Mutating a minibinder against the MPN domain of Swoo_4561

The target was the MPN domain of the UPF0758 protein Swoo_4561 from Shewanella woodyi.

Target sequence: ILSDPDLTRDYLMRQLRDRAYEVFAILLLDSQHRVIQFVELFRGTIDSASVYPRDVVSLVLEKKAAAVIVCHNHPSGVAEPSHADRRITERLKCALSTIDVSLLDHMVVGDREIVSFAERGWI

Starting binder sequence: MRRIPREEIRKVFLEAARQEGVSVDDEKLFKLAYKYVQLHFQMRGSLSPRKMLRIIKLIIQLWSN

Folding the sequences together gives this model.
Amino acid sequence: ILSDPDLTRDYLMRQLRDRAYEVFAILLLDSQHRVIQFVELFRGTIDSASVYPRDVVSLVLEKKAAAVIVCHNHPSGVAEPSHADRRITERLKCALSTIDVSLLDHMVVGDREIVSFAERGWI
Amino acid sequence: MRRIPREEIRKVFLEAARQEGVSVDDEKLFKLAYKYVQLHFQMRGSLSPRKMLRIIKLIIQLWSN
């Protein structure tokens, strides 16, 4: 039950902050933005070669999601997004818009904070 | 549940494949296009030929590279 933005941030912090590796995950949402499922897609360094839009597209269509929030952690503890994070976000936004699925946000989880692309105006 | 006829998807796939420069005879790629077009249609209830072409081109781009 993650319809509240603050509860969503707390949930993602609990899920991702203490992981030993970078984990890329998706929060799948229905048309009323209620959570269908939280899915971990990938472990390892996030870049254009490691996160595949096809895996996101297939998952979203198979689970009948209307919107998603994507997220990952930085094991360093520093939540500031990288250039690679911004590039993959743009690729995912373009692919998801083609199939009519909203990319609502990309959240980067550090030790003490979480950074939202939406709050930065990047999405 | 209603489905788009397979031959209608095939017709659009042939055009998408030509535009993307991949084999029009790639049956593995066609099966993926068919699957995801049907899933999108079942979720949305309608699908124009123009949107179908865009979806199939996306599928080709994502699975052929």

All structures and binding effects described here come from computation rather than measurement.

1. The first design changed the binder's tyrosine 36 to asparagine, arginine 44 to lysine and leucine 58 to glutamate. Predicted affinity fell sharply. On helix 2, Tyr36 had rested against target Ser58 and Leu61 and hydrogen-bonded to target Glu62, while Arg44 lay against target Asp100. On helix 3, Leu58 had covered target Ala95 and Thr98. The variant could not be placed reliably, perhaps because it lost nonpolar surface, and the starting sequence remained the working design.

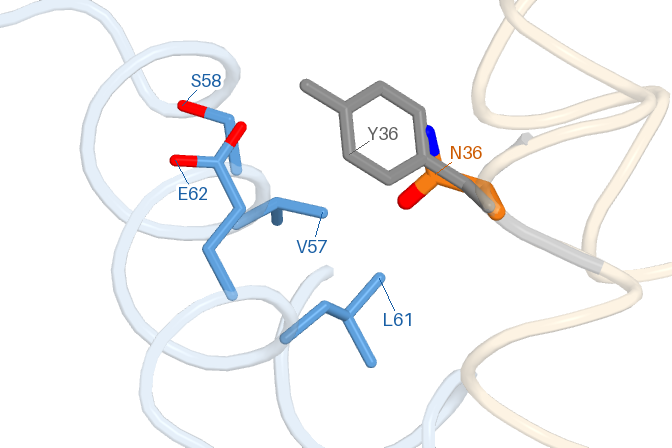
Tyrosine 36 to asparagine, overlaid on the earlier pose near target Ser58, Leu61 and Glu62, with the old side chain gray, the new one orange and target residues blue. Only one of the repeated predictions is pictured each time, with dashes for its possible hydrogen bonds; only those that persist from model to model count as bonds in the text.

2. Mutating leucine 39 to serine, in helix 2, left predicted affinity far lower. The leucine had leaned on Leu61 and Glu62 in a target helix, and without it no dependable binding arrangement emerged. Serine is probably too small and polar to cover that surface.

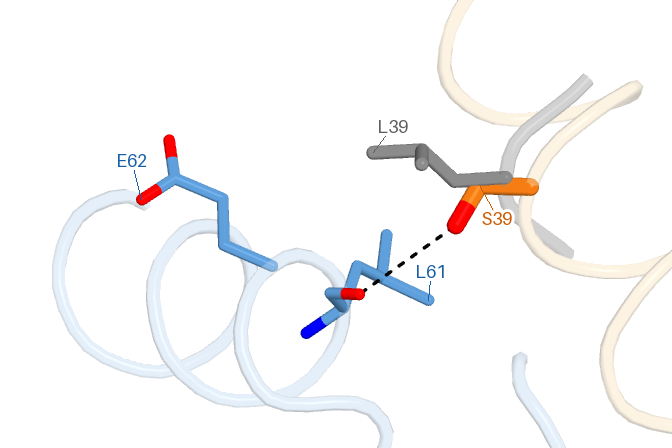
Leucine 39 to serine, beside target Leu61 and Glu62.

3. With leucine 58 changed to isoleucine, the design came out far behind in the prediction. Leucine had fitted against target Ala95 and Thr98, whereas the variant had no convincing placement. Isoleucine is the same size but branches closer to the backbone, suggesting that shape matters here as well as hydrophobicity.

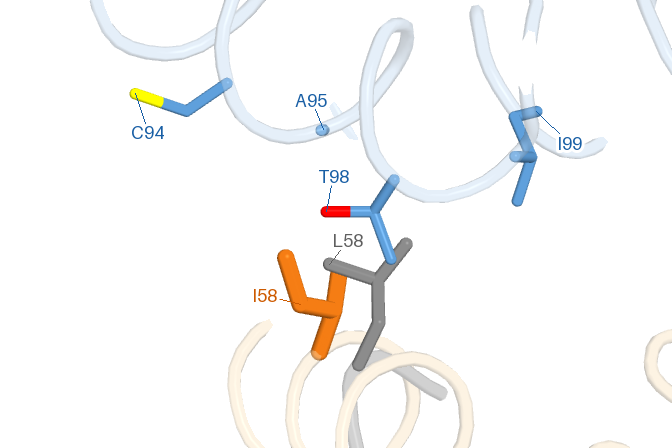
Leucine 58 to isoleucine, near target Ala95, Thr98 and Ile99.

4. This design combined glutamate 8 to isoleucine, lysine 28 to arginine and methionine 43 to lysine. Predicted affinity rose, and it became the working design. Met43, on helix 2, had lain along target Lys64, Ala65 and Ala66. The new lysine stayed against Lys64 and hydrogen-bonded to the Ala65 backbone, a good match for a long chain ending in a donor. Binder Arg44 gained a salt bridge to target Asp100, while binder His40 lost its hydrogen bonds to target Ile99 and Asp100. Positions 8 and 28 made no lasting contact, but the gain cannot be assigned to any one mutation.

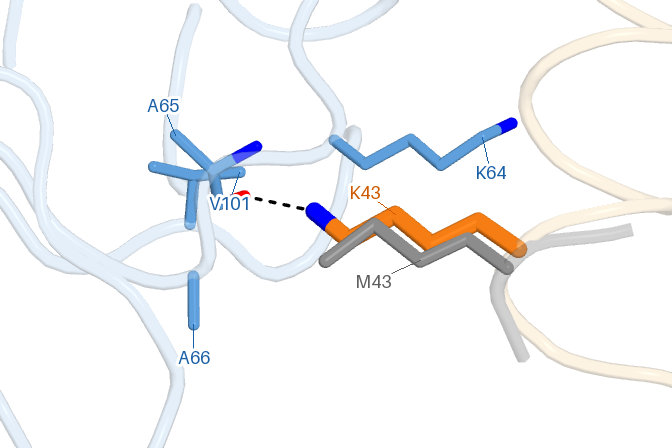
Methionine 43 to lysine, alongside target Lys64, Ala65 and Ala66.

5. Arginine 3 to threonine, paired with arginine 44 to methionine, came out ahead in the prediction, and both were carried forward. Position 3, in a loop, had no regular partner on the target. Met44 gave up the salt bridge to target Asp100 but stayed against it, while binder His40 regained its hydrogen bond to that aspartate and met target Leu61. A better-seated histidine may explain the gain, though neither mutation was tested alone.

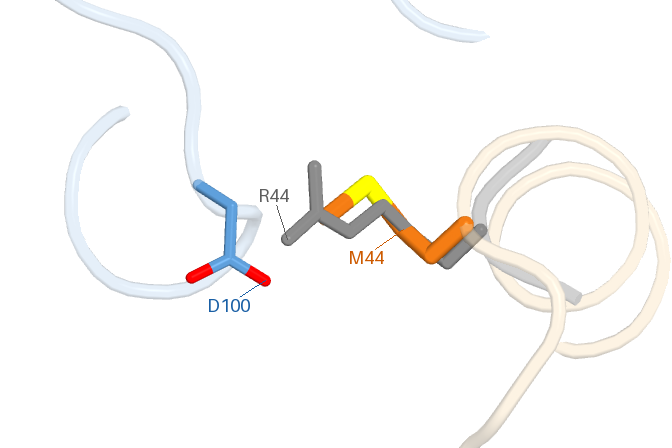
Arginine 44 to methionine, next to target Asp100.

6. Changing the binder's arginine 54 to aspartate left predicted affinity essentially level, and the mutation was not kept. Both side chains only grazed target Thr98 from helix 3, which is probably why even a charge reversal mattered so little.

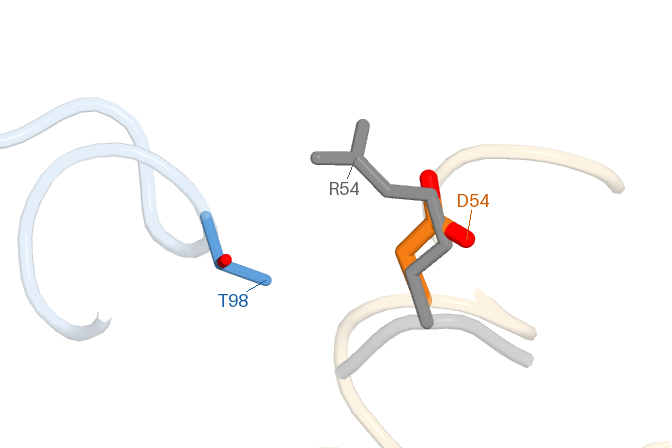
Arginine 54 to aspartate, near target Thr98.

7. Isoleucine 55 to threonine and tryptophan 63 to glutamate, both in helix 3, together lowered predicted affinity steeply. Ile55 had sat against target Ile99, but threonine merely brushed it and neighboring Thr98. Trp63 had covered target Arg54 and Ser58, whereas glutamate formed a salt bridge to that arginine. Contacts along binder helix 2 shifted too, with Tyr36 losing its hydrogen bond to target Glu62. The new charge pair apparently could not make up for the lost packing.

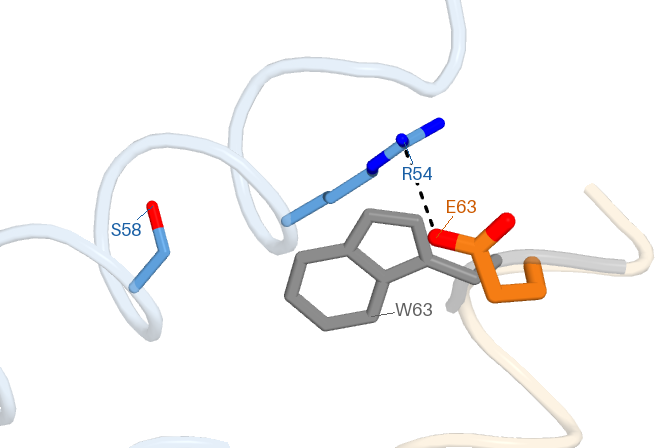
Tryptophan 63 to glutamate, beside target Arg54 and Ser58.

8. When leucine 62 was mutated to aspartate, predicted affinity was much lower. This helix 3 leucine had nestled among target Pro53, Arg54 and Val57. The variant was modelled in a different orientation, with the aspartate against target Ala20, suggesting that a short, charged side chain suits the original, largely nonpolar patch poorly.

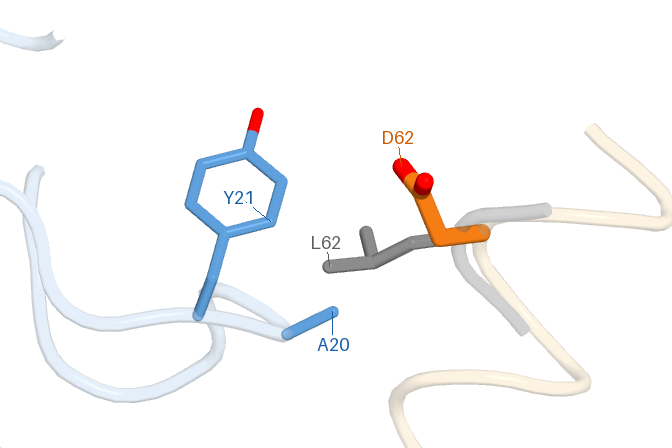
Leucine 62 to aspartate, with the old binder overlaid on the new pose near target Ala20 and Tyr21.

9. Next came lysine 43 to glutamate with leucine 62 to tyrosine, which finished far behind in the prediction. No trustworthy complex emerged. Glutamate cannot donate lysine's hydrogen bond to the target's Ala65 backbone, and tyrosine may be too bulky beside target Pro53 and Val57. Either could be responsible.

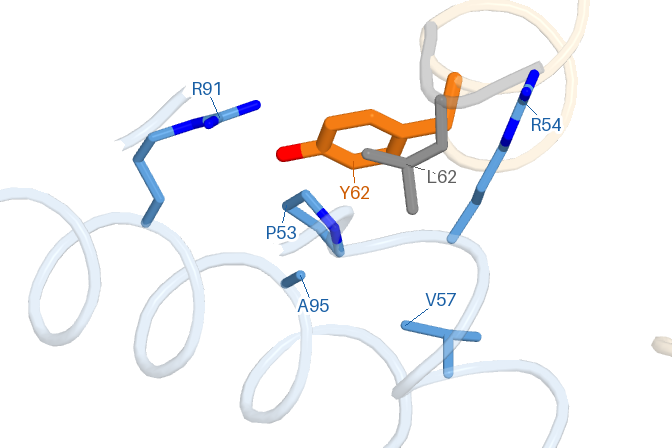
Leucine 62 to tyrosine, among target Pro53, Arg54, Val57 and Arg91.

10. Combining lysine 43 to isoleucine with isoleucine 55 to tyrosine brought a large fall in predicted affinity. The binder's placement became uncertain. Plausible causes are the loss of the donor that reached target Ala65 and the arrival of a large ring where a compact side chain had met target Ile99.

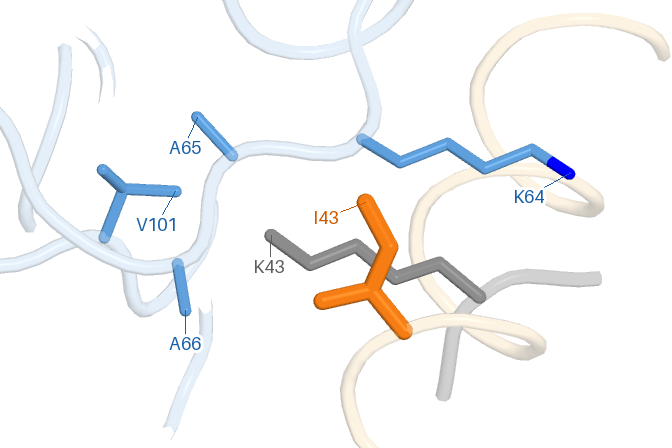
Lysine 43 to isoleucine, near target Lys64, Ala65 and Ala66.

11. Isoleucine 55 to valine made little difference to predicted affinity, so the working design stood. Valine still reached target Ile99, and binder His40 picked up packing against target Asp100. Valine retains isoleucine's branching and nonpolar character, which seems to have been enough.

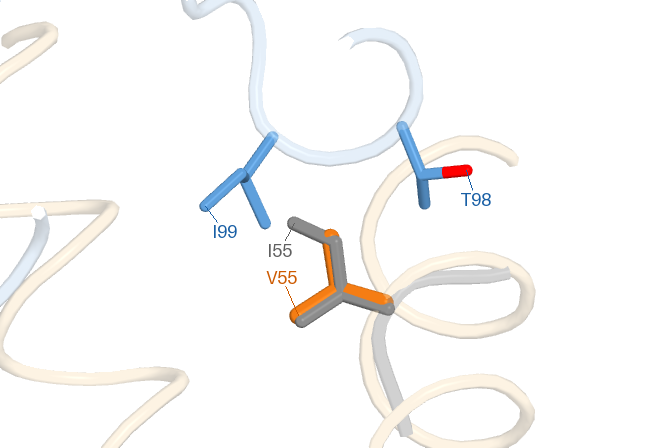
Isoleucine 55 to valine, beside target Thr98 and Ile99.

12. This design changed the binder's arginine 54 to alanine, leucine 58 to isoleucine and leucine 62 to arginine. Its predicted affinity was far lower, and it found no reliable position on the target. Isoleucine at 58 had already been very costly alone, so the result says little about losing the light touch on target Thr98 or bringing a positive charge near target Arg54.

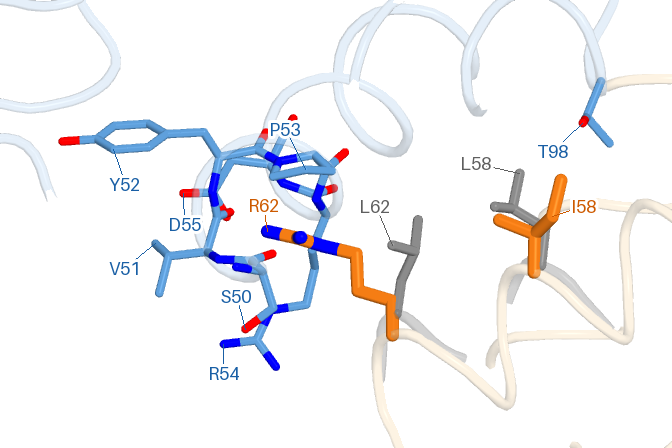
Leucine 62 to arginine and leucine 58 to isoleucine, overlaid on the earlier pose near target Pro53, Arg54 and Thr98.

13. With tyrosine 36 to leucine and lysine 43 to glutamate, predicted affinity fell heavily. Leu36 still touched target Leu61 but lacked tyrosine's contact with target Ser58 and its hydrogen bond to target Glu62. Glu43 stayed against target Lys64 without bonding to the adjacent Ala65 backbone. Each mutation removed a hydrogen-bond donor, and both may have contributed.

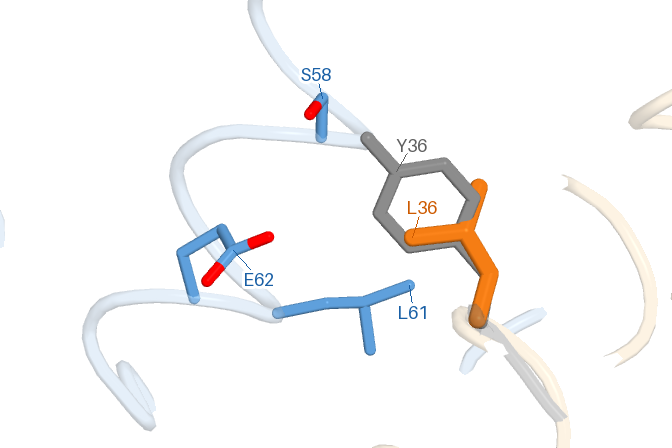
Tyrosine 36 to leucine, facing target Ser58, Leu61 and Glu62.

14. Phenylalanine 41 to leucine, lysine 43 to glutamine and isoleucine 55 to valine together came out far behind in the prediction. The contacts do not explain this. Position 41 made no consistent contact before or after, Gln43 hydrogen-bonded to the backbone of target Lys64 and Ala65, and Val55 still met target Ile99. Since the valine had been harmless alone, suspicion falls on the other mutations or the combination.

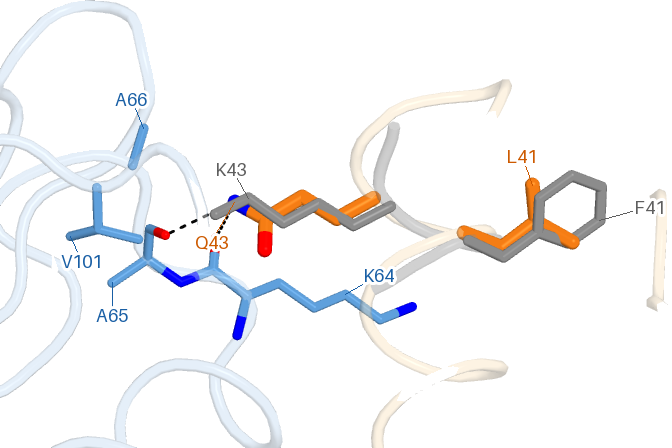
Lysine 43 to glutamine and phenylalanine 41 to leucine, with target Lys64, Ala65 and Ala66.

15. Histidine 40 to tyrosine, in helix 2, gave a higher predicted affinity and joined the working design. Like histidine, tyrosine lay against target Leu61 and Ile99 and hydrogen-bonded to target Asp100. Its larger ring may fill the space between those nonpolar residues better while still offering the aspartate a donor. Elsewhere, binder Tyr36 gained a hydrogen bond to target Ser58, and binder Met44 lost touch with Asp100.

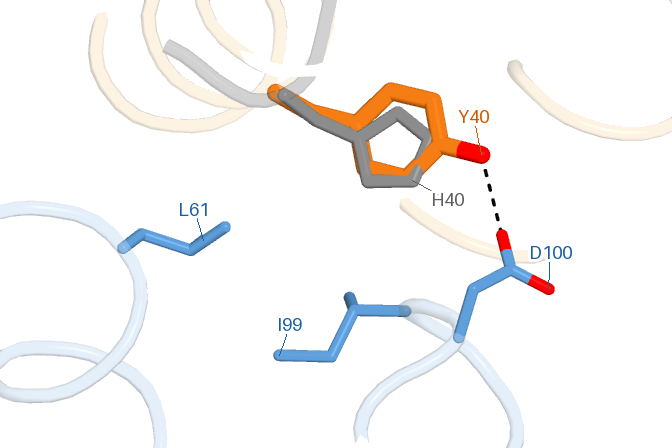
Histidine 40 to tyrosine, among target Leu61, Ile99 and Asp100.

16. Isoleucine 55 to valine was tried again, now alongside Tyr40, and predicted affinity stayed about the same. This time valine only skimmed target Thr98 and Ile99, while binder Met44 returned to target Asp100. A slightly smaller nonpolar residue again seemed tolerable, but the working design kept isoleucine.

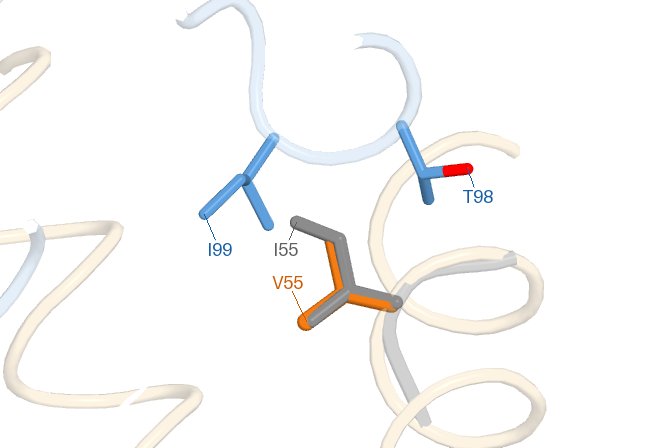
Isoleucine 55 to valine, near target Thr98 and Ile99.

17. Leucine 62 to aspartate was also repeated on the new working design, and predicted affinity dropped sharply. The aspartate formed salt bridges with target Arg54 and Arg91, plus hydrogen bonds to the former. However, it no longer reached target Val57, binder Tyr36 lost its packing against target Leu61 and its bond to target Ser58, and binder Trp63 left that serine. The added polar contacts were apparently worth less than leucine's fit.

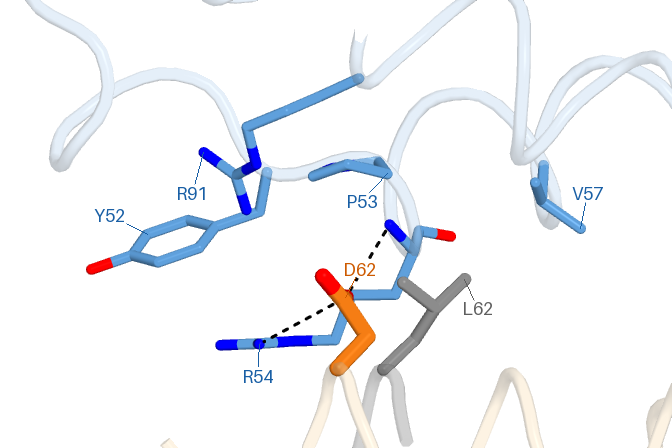
Leucine 62 to aspartate, with target Pro53, Arg54, Val57 and Arg91.

18. Pairing leucine 39 to methionine with leucine 62 to valine put the design far behind in the prediction. Met39 preserved the contacts with target Leu61 and Glu62. Val62 touched target Pro53 and Arg54 but fell short of Val57, and binder Tyr36 lost its hydrogen bond to target Ser58. Valine's shorter reach is a plausible cause, although methionine may share the blame.

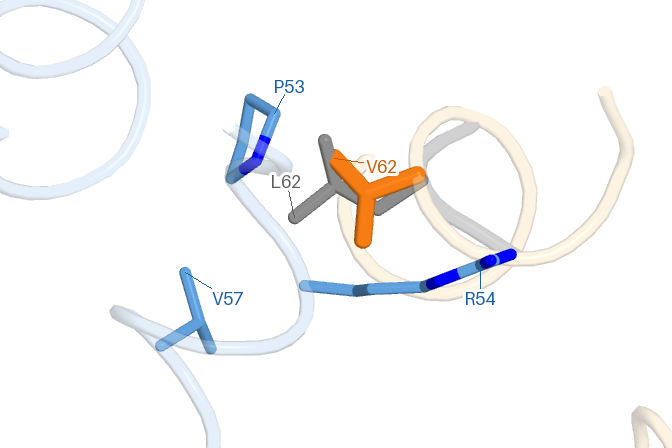
Leucine 62 to valine, beside target Pro53, Arg54 and Val57.

19. Mutating tyrosine 40 to tryptophan and lysine 51 to tyrosine left predicted affinity much lower. From helix 3, Lys51 had formed a salt bridge with target Asp100 and a hydrogen bond to the target's Thr98 backbone. The variant had no well-defined placement. Losing that charge, or crowding target Leu61 and Ile99 with tryptophan, could account for it.

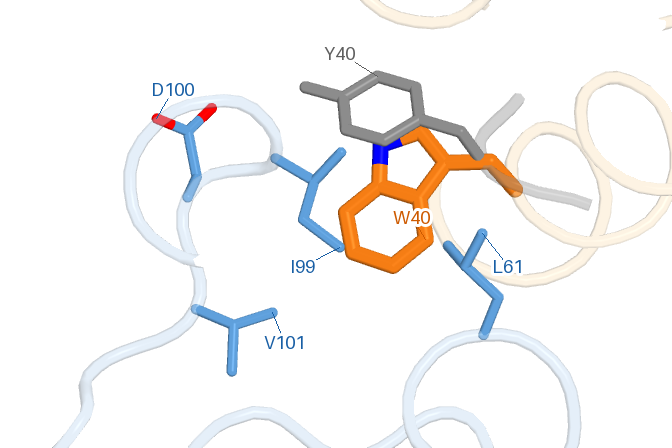
Tyrosine 40 to tryptophan, near target Leu61, Ile99 and Asp100.

The best overall was design 15, with a confidently modelled interface and a predicted affinity far above that of the start. It carried arginine 3 to threonine, glutamate 8 to isoleucine, lysine 28 to arginine, histidine 40 to tyrosine, methionine 43 to lysine and arginine 44 to methionine.

Final binder sequence: MRTIPREIIRKVFLEAARQEGVSVDDERLFKLAYKYVQLYFQKMGSLSPRKMLRIIKLIIQLWSN

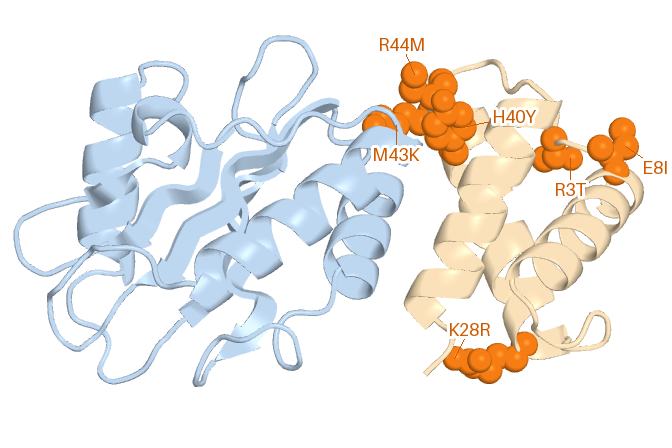
The final complex, with the target pale blue, the binder pale orange and side chains that differ from the start as orange spheres.

Against this target, the predictions favor closely fitted nonpolar side chains, bordered by hydrogen-bond donors and positive charges. On binder helix 2, that means Tyr36 and Leu39 around target Leu61, and Tyr40 spanning target Leu61 and Ile99 while bonding to Asp100. Binder Lys35 pairs with target Glu62, though it was never varied, and Lys43 reaches the target's Ala65 backbone. Every design that replaced Lys43 fell behind, but each also carried other mutations.

On binder helix 3, the predictions favor leucine at 58, against target Ala95 and Thr98, and at 62, reaching target Pro53, Arg54 and Val57. Binder Lys51 pairs with target Asp100, and Trp63 covers target Arg54 and Ser58. Position 55 accepts isoleucine or valine, and the binder's position 54 tolerates a charge reversal. The clearest things to avoid are serine at 39, isoleucine at 58 and aspartate at 62, and more generally trading well-fitted nonpolar packing for a new salt bridge.